# Designing a nanobody against the nucleoid-associated protein CEE35_06130

The target is CEE35_06130, a bacterial nucleoid-associated protein, and the sequence used here may cover just one domain of it. The binder is a 114-residue nanobody.

Target sequence: MIPDVSKLLRQFQKIQGEMKKVQEELAKEEVNGSSGGGMVEVTINGKFEVVDVRIEKKLLKGDDAEMLEDLILAAVNSAMSKVQELIKERLGQITGGLQLPGMGIPGLFG

Starting binder: DVQLQESGGGLVQAGGSLRLSCAASGSILSFKSVGWWRQAPGKEREFVARIRNGEPTALADSVKGRFTISIDSAENTLALQMNRLKPEDTAVYYCFADLKERYWGQGTQVTVSS

Backbone model:
């Protein structure tokens, strides 16, 4: 019995091609993290870029920097959680749930 | 100064549809972002949908597959098409537009009866 290396290679190449398409699509997708009912919002895209931060102006008129910092932290963490789930779902669909080397290793996305 | 006015709210039975509109006093395409938030009684405001720089629509998970956000540039309006409505969608819906700051409409009531 001889392993069919050609079939395995074609499957890897197909997966790499699909991953490139998903990464390009993810770059256009955004998630909205928020805190305080929308008083602070953070927008992150599928490339892990923060593309927008919005803070309600009345928060800037107050004298409570600790509250503002807490709201920013919560909004950032909300957005980070959502984008991580988005990416995990998309990559999981491509790999069929297969755990590939580099899924949690630096360098997988560049 | 930007003025926004929602319309199209009302009472609808579960499973039905509504189309909300938001008219803007300035060119709607000139805003960085336009979209919708909603607030049910006793709850915090909840993000619903957004168009940013004419780029991909962001939708809350609770409305994906049921709501569609769009701009009608000829009418200079933002629209929210709401299909397969559920009692949980009952809320006051506010449109917003971001430029130098965020502007809000006055809200339109949507009530979904079972």
């Amino acid at each position: 019995m001889i392993p069919d290396v050609s079939k395995l290679l074609r499957q890897f190449q197909k997966i790499q091609g699909e991953m490139k398409k998903v990464q390009e699509e993810l770059a256009k997708e955004e998630v909205n993290g928020s805190s305080g009912g929308g008083m602070v919002e953070v927008t992150i895209n599928g490339k892990f870029e923060v593309v927008d931060v919005r803070i309600e102006k009345k928060l800037l008129k107050g004298d409570d920097a600790e509250m503002l910092e807490d709201l920013i932290l919560a909004a950032v963490n909300s957005a980070m959680s959502k984008v991580q789930e988005l990416i995990k779902e998309r990559l999981g669909q491509i790999t069929g749930g297969l755990q590939l080397p580099g899924m949690g290793i630096p360098g997988l996305f560049g | 100064d930007v003025q926004l006015q929602e319309s199209g709210g009302g009472l609808v039975q579960a499973g039905g549809s509504l189309r909300l509109s938001c008219a803007a006093s300035g060119s709607i395409l000139s805003f960085k972002s336009v979209g919708w938030w909603r607030q049910a009684p006793g709850k915090e405001r909840e993000f619903v949908a957004r168009i940013r720089n004419g780029e991909p629509t962001a939708l809350a998970d609770s409305v994906k597959g049921r709501f569609t956000i769009s701009i009608d540039s000829a009418e200079n309006t933002l629209a929210l098409q709401m299909n397969r409505l559920k009692p949980e969608d009952t809320a006051v819906y506010y449109c917003f537009a971001d430029l130098k700051e965020r502007y809000w409409g006055q809200g339109t009531q949507v009530t979904v009866s079972s």

The site centers on the target's strands and neighboring loops. It includes the acidic Glu30, Glu41, Asp52 and Glu56, the basic Arg54 and Lys57, the nonpolar Val31 and Val51, and a loop carrying Gly37 and Gly38. Numbering is sequential along each chain and follows no antibody scheme.

Every structure and every effect on binding here is a computed prediction, not a measurement. Each mutant is built on and compared with the baseline, the best design up to that point.

## The charged contacts of the three CDR loops

Does binding to the target get better or worse with R52H+R102G?

Prediction: Much worse, most likely. In the baseline, binder Arg52 in CDR2 forms a salt bridge with target Glu30 and rests against target Val51. Binder Arg102 in CDR3 pairs with target Glu41 and lies along target Arg54, despite their like charges. Histidine is shorter and mostly neutral, and glycine has no side chain, so both bridges are probably lost. The mutant cannot be placed reliably on the target.

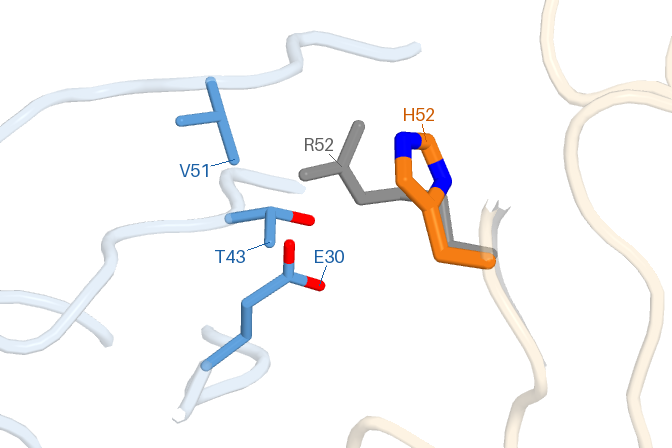
R52H is overlaid on the baseline pose near target Glu30, Thr43 and Val51, with the old side chain gray, the new one orange and target residues blue. These views use one predicted model apiece and draw its polar contacts as dashes; only those that persist from model to model count as bonds in the text.

Does K32R+K100R impair binding to the target?

Prediction: Yes, binding is expected to suffer badly. Binder Lys32 in CDR1 forms a salt bridge with target Asp52, while binder Lys100 in CDR3 only grazes target Lys57. Both edits keep the positive charge, yet no dependable pose emerges. Arginine's larger head may fit poorly at either position, but the contacts do not explain the loss.

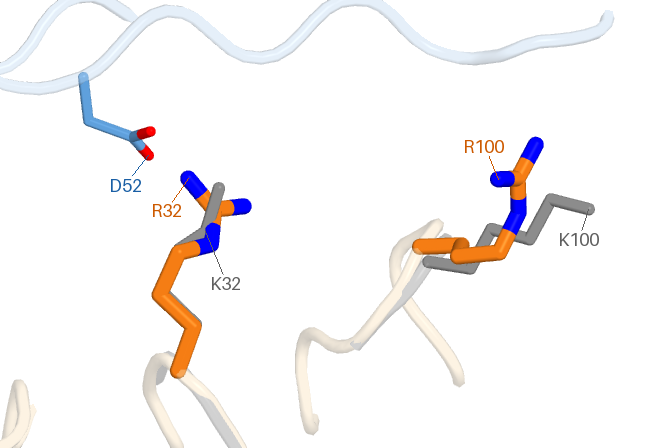
K32R+K100R is overlaid on the baseline pose, with target Asp52 shown.

Does the K32H+R52N mutant bind more tightly than the baseline?

Prediction: No; modelled binding is far weaker. The edits replace the binder's partners for target Asp52 and Glu30 with shorter, largely uncharged side chains. The mutant's placement is uncertain, but losing both reach and charge opposite these acids is a plausible cause.

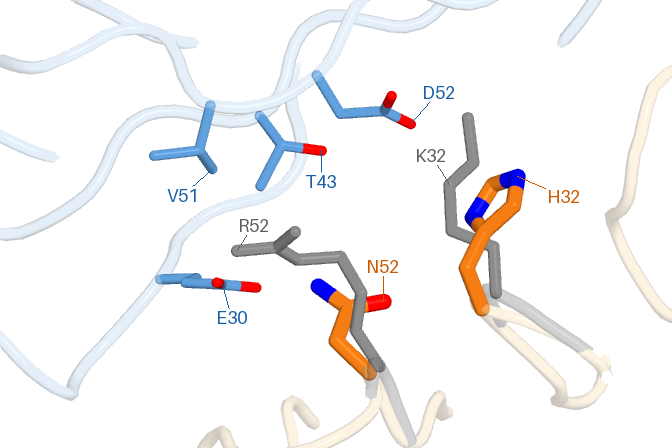
K32H+R52N is set on the baseline pose beside target Glu30, Thr43, Val51 and Asp52.

Is R52L+R102Q likely to make the binder stickier toward the target?

Prediction: No, likely less sticky. Leucine might preserve some packing against target Val51, and glutamine can still form hydrogen bonds, but neither can make a salt bridge with target Glu30 or Glu41. This partial mimicry could explain a smaller drop than with R52H+R102G, though there is no reliable pose to check.

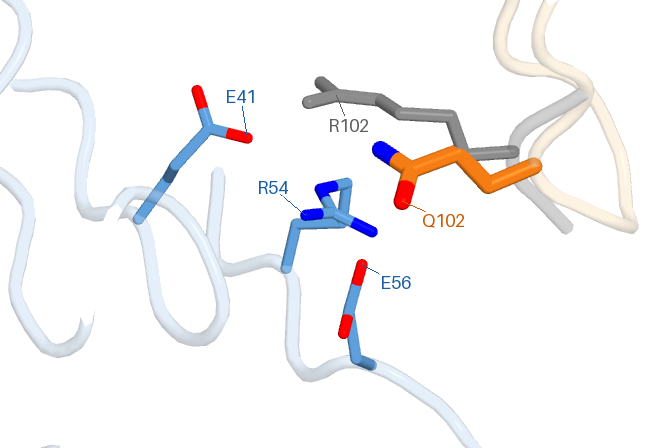
R102Q is overlaid on the baseline pose near target Glu41, Arg54 and Glu56.

True or false: relative to the baseline, would K32H+R50N favor binding?

Prediction: False; it is expected to disfavor binding strongly. Binder Arg50 in CDR2 both pairs with target Glu30 and hydrogen-bonds to target Asn32, a double role that short, neutral asparagine is unlikely to fill. The other edit removes the lysine facing target Asp52. No clear binding mode remains, and either edit could be responsible.

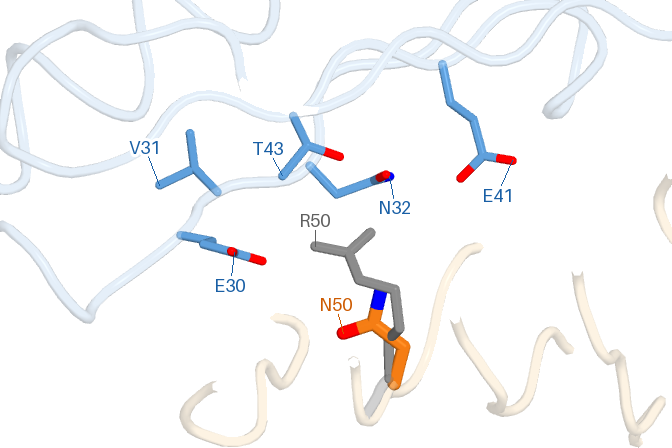
R50N is set on the baseline pose among target Glu30, Val31, Asn32, Glu41 and Thr43.

Does binding get better or worse with D98Q+R102Q?

Prediction: Worse, most likely. Binder Asp98 in CDR3 makes only marginal contact with target Arg54, though its negative charge may help binder Arg102 sit beside that residue. The glutamines erase both charges and presumably the salt bridge to target Glu41. The mutant's pose is too uncertain to confirm this.

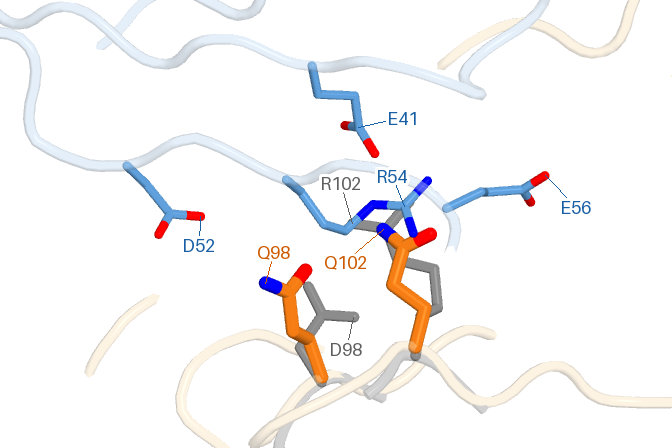
D98Q+R102Q is overlaid on the baseline pose near target Glu41, Asp52, Arg54 and Glu56.

## Around target Glu30 and Lys57

Does T57L+E101D impair binding to the target?

Prediction: No, it greatly improves predicted binding. Binder Thr57 in CDR2 has no consistent target contact, whereas Leu57 makes a backbone-to-backbone hydrogen bond with target Glu30, and binder Pro56 now packs against that glutamate too. Since the bond involves the main chain, leucine may act by changing how the loop sits. In CDR3, binder Glu101 only brushes target Lys57, while the shorter Asp101 forms a salt bridge with it, perhaps because its charge is better positioned. The gain cannot be divided between the edits, and both enter the baseline.

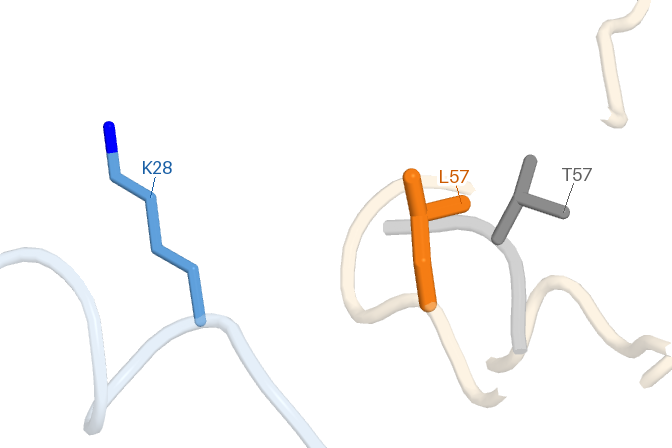
T57L is shown with target Lys28.

Does the A58S+K100D mutant bind more tightly than this baseline?

Prediction: No; modelled binding is weaker. Binder Ala58 in CDR2 nestles against target Glu30 and Val31. Serine adds a hydrogen bond to the Glu30 backbone but gives up the Val31 contact. Binder Asp100 gains a backbone hydrogen bond to target Lys57, while binder Asp101 loses its salt bridge and merely leans on that lysine. The new hydrogen bonds apparently do not repay these losses.

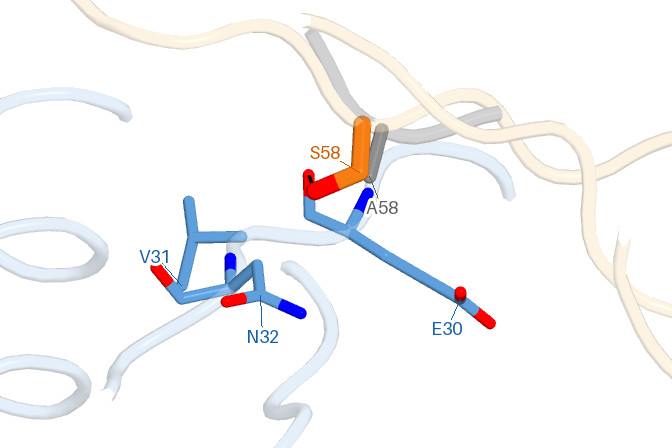
A58S is shown beside target Glu30, Val31 and Asn32.

Is L57Y+A58H likely to make the binder stickier?

Prediction: No, likely much less sticky. Binder His58 still touches target Glu30 and Val31 and adds a hydrogen bond to the Glu30 backbone. However, Glu30 loses its backbone bond with binder position 57, its salt bridge with binder Arg50 and its packing with binder Pro56. One or both rings may shift CDR2 out of position.

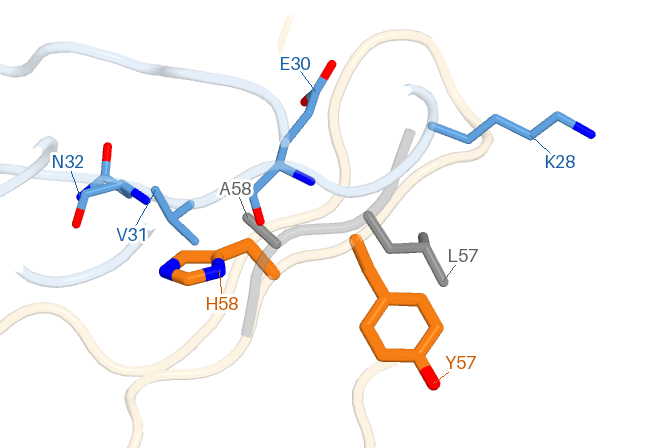
L57Y+A58H is shown with target Lys28, Glu30, Val31 and Asn32.

True or false: relative to the baseline, would R52T+R102K favor binding?

Prediction: False; computed binding falls sharply. Threonine cannot reproduce the salt bridge from binder Arg52 to target Glu30 and may not reach target Val51. Lysine keeps a charge for target Glu41 but lacks the flat arginine head that could stack on target Arg54. With no trustworthy pose and both edits present, it is unclear whether lysine alone would serve.

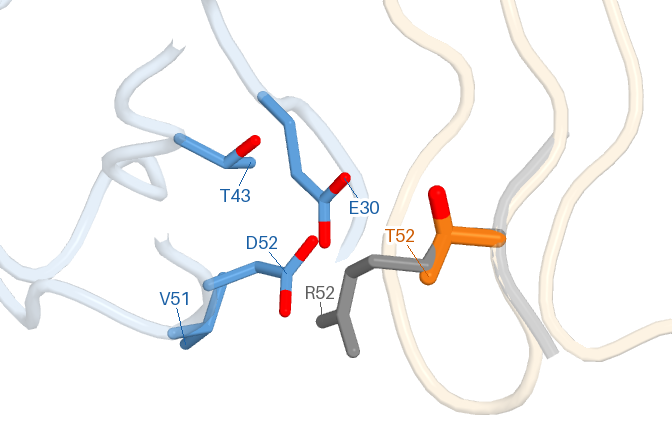
R52T is set on the baseline pose near target Glu30, Thr43, Val51 and Asp52.

Does binding get better or worse with K32L+L59R?

Prediction: Far worse, most likely. Leucine puts a nonpolar group where binder Lys32 pairs with target Asp52. Binder Leu59 in CDR2 hardly reaches target Glu30, and any attraction an arginine adds there does not rescue the mutant, which has no settled pose. The missing lysine charge is a reasonable suspect.

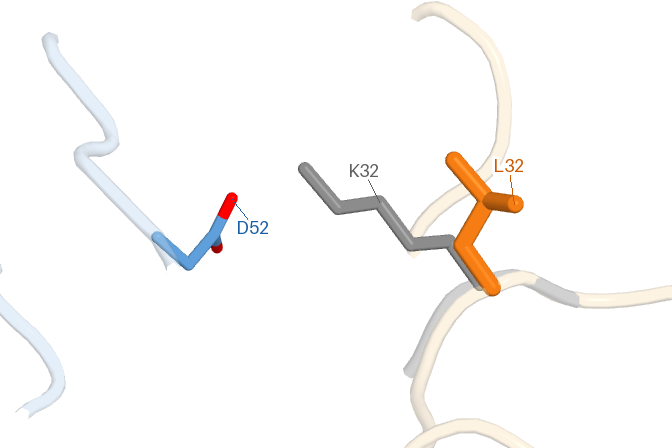
K32L is overlaid on the baseline pose opposite target Asp52.

Does R50L+A58Y impair binding to the target?

Prediction: Yes, predicted binding is severely impaired. In this baseline, binder Arg50 bridges to target Glu30 and hydrogen-bonds to target Asn32 and Thr43, none of which a leucine side chain can do. Tyrosine may also crowd the spot where binder Ala58 meets target Glu30 and Val31. Both are inferences, as the mutant cannot be positioned with confidence.

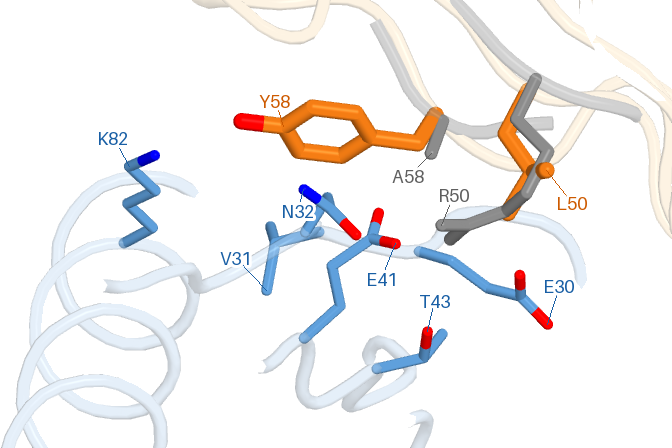
R50L+A58Y is set on the baseline pose among target Glu30, Val31, Asn32, Glu41, Thr43 and Lys82.

Does the L59K+K100Y mutant bind more tightly than the baseline?

Prediction: No; modelled binding is much weaker. Binder Lys59 only skims target Glu30, as leucine does, and binder Tyr100 loses the faint contact with target Lys57. The larger changes lie elsewhere. Binder Arg50 loses its hydrogen bond to target Asn32, binder Pro56 leaves target Glu30, and binder Leu57 trades its backbone bond to Glu30 for simple packing. Edits at the rim can apparently unsettle CDR2 indirectly.

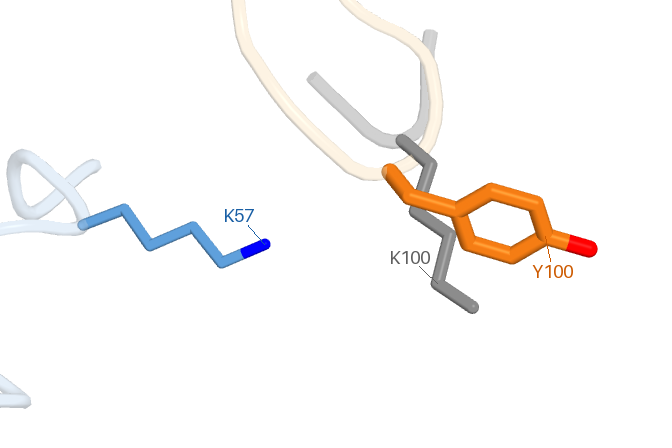
K100Y is shown with target Lys57.

## The strand bearing target Asp52, and the CDR2 edge

Is S33Y+A58S likely to make the binder stickier?

Prediction: No, likely far less sticky. Binder Ser33 in CDR1 has no lasting target contact, and an uncharged ring may fit poorly near target Asp52. Serine at binder position 58 may again cost the packing on target Val31. No convincing pose is available to test either idea.

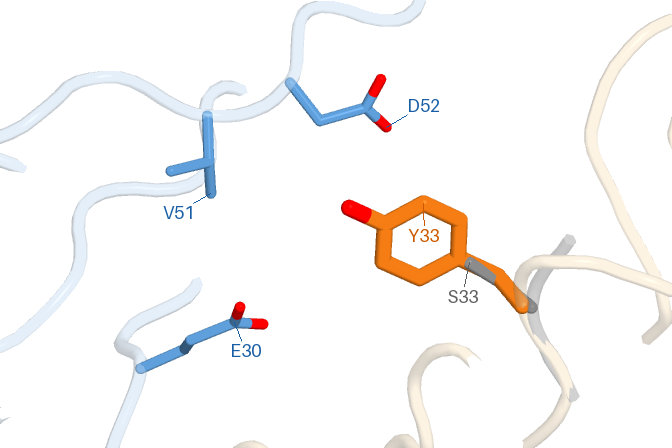
S33Y is overlaid on the baseline pose near target Glu30, Val51 and Asp52.

True or false: relative to the baseline, would S33R+P56N favor binding?

Prediction: True; computed binding improves. Unlike serine, binder Arg33 reaches the target, forming a salt bridge with its Asp52, hydrogen-bonding to its Val53 backbone and lying against its Arg54 despite the like charge. Binder Asn56 packs against target Glu30 as proline does. Elsewhere, binder Lys100 gains a backbone hydrogen bond to target Lys57, and binder Arg50 loses its bond to target Asn32. The arginine's contacts offer a plausible explanation, though neither edit is tested alone. Both join the baseline.

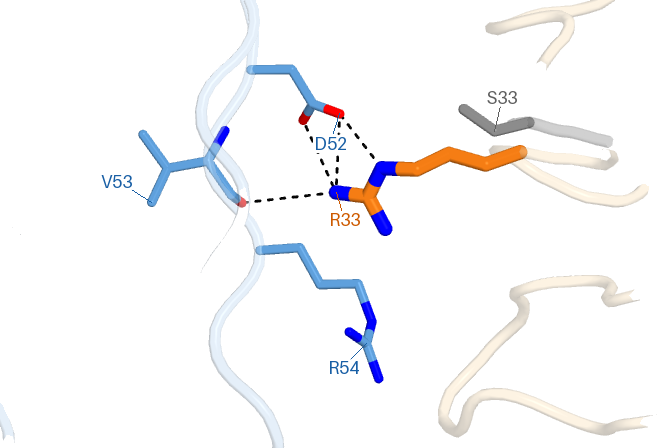
S33R is shown with target Asp52, Val53 and Arg54.

Does binding get better or worse with A58H+R102Q?

Prediction: Much worse, most likely. Histidine adds bulk where binder Ala58 meets target Glu30 and Val31, and glutamine removes the charge that pairs with target Glu41. The mutant has no reliable pose. Each edit also appears in earlier weakened mutants, which casts doubt on both without separating their effects.

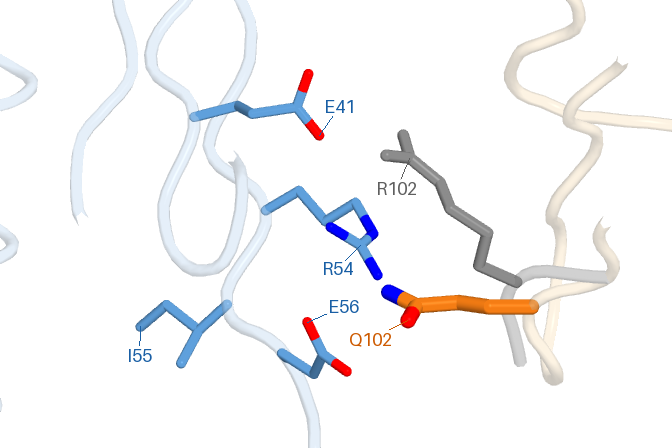
R102Q is set on the baseline pose beside target Glu41, Arg54, Ile55 and Glu56.

Does L57Q+R102F impair binding to the target?

Prediction: Yes, a large loss is expected. Phenylalanine could in principle stack on target Arg54, but it cannot replace the salt bridge from binder Arg102 to target Glu41. Glutamine has the backbone atoms that binder Leu57 uses to bond with target Glu30, but the placement is too uncertain to tell whether that bond survives.

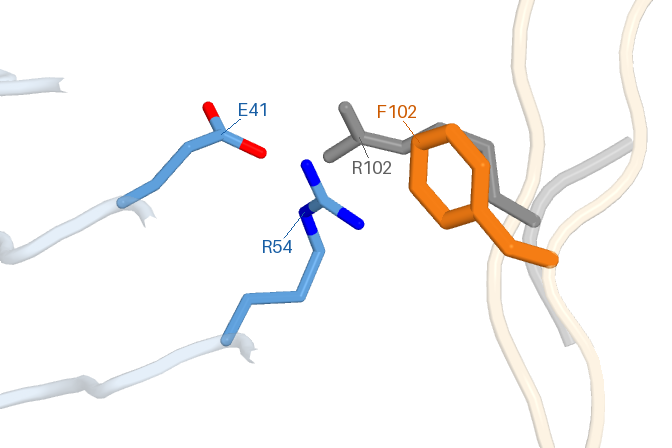
R102F is overlaid on the baseline pose near target Glu41 and Arg54.

Does the N56R+L57Y mutant bind more tightly than the baseline?

Prediction: No, modelled binding is essentially unchanged. Binder Arg56 packs against target Glu30 as asparagine does, without forming a salt bridge, and binder Tyr57 keeps the backbone bond to Glu30. Tyrosine is tolerated here, which suggests that histidine is the greater problem in L57Y+A58H, although the backgrounds differ. The edits are not carried forward.

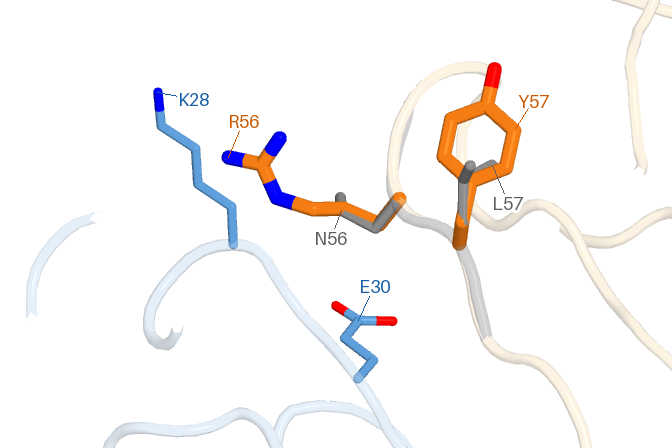
N56R+L57Y is shown with target Lys28 and Glu30.

## The whole interface

The best design carries S33R+P56N+T57L+E101D. It is predicted to bind far better than the starting nanobody, and its interface is modelled with confidence.

Final binder: DVQLQESGGGLVQAGGSLRLSCAASGSILSFKRVGWWRQAPGKEREFVARIRNGENLALADSVKGRFTISIDSAENTLALQMNRLKPEDTAVYYCFADLKDRYWGQGTQVTVSS

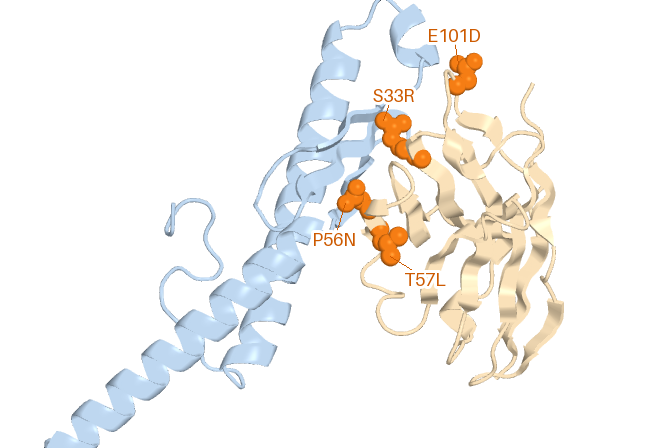
The final complex shows the target in pale blue and the binder in pale orange, with the side chains changed by S33R+P56N+T57L+E101D as orange spheres.

The predictions favor long, positively charged side chains facing this target's acids. Binder Lys32 and Arg33 meet target Asp52, binder Arg50 and Arg52 meet target Glu30, and binder Arg102 meets target Glu41. In the framework, binder Arg45 pairs with target Glu56, binder Trp37 covers target Gly37, Gly38 and Glu41, and binder Phe47 rests on target Asn32, though no edit tests these positions.

Around that core, the favored binder has a small alanine at 58 against target Val31, an aspartate at 101 for target Lys57, and a CDR2 backbone that bonds to target Glu30 at position 57. Binder positions 56 and 57 appear to allow some variety as long as that bond holds.

The predictions argue against replacing binder Lys32, Arg50, Arg52 or Arg102, and even the mutants with charge-preserving swaps at 32 or 102 fare poorly. They also disfavor mutants with a larger or more polar residue at 58, tyrosine at 33, or changes at the lightly engaged 59, 98 and 100. Because every mutant carries a pair of edits, these position-by-position lessons remain inferences.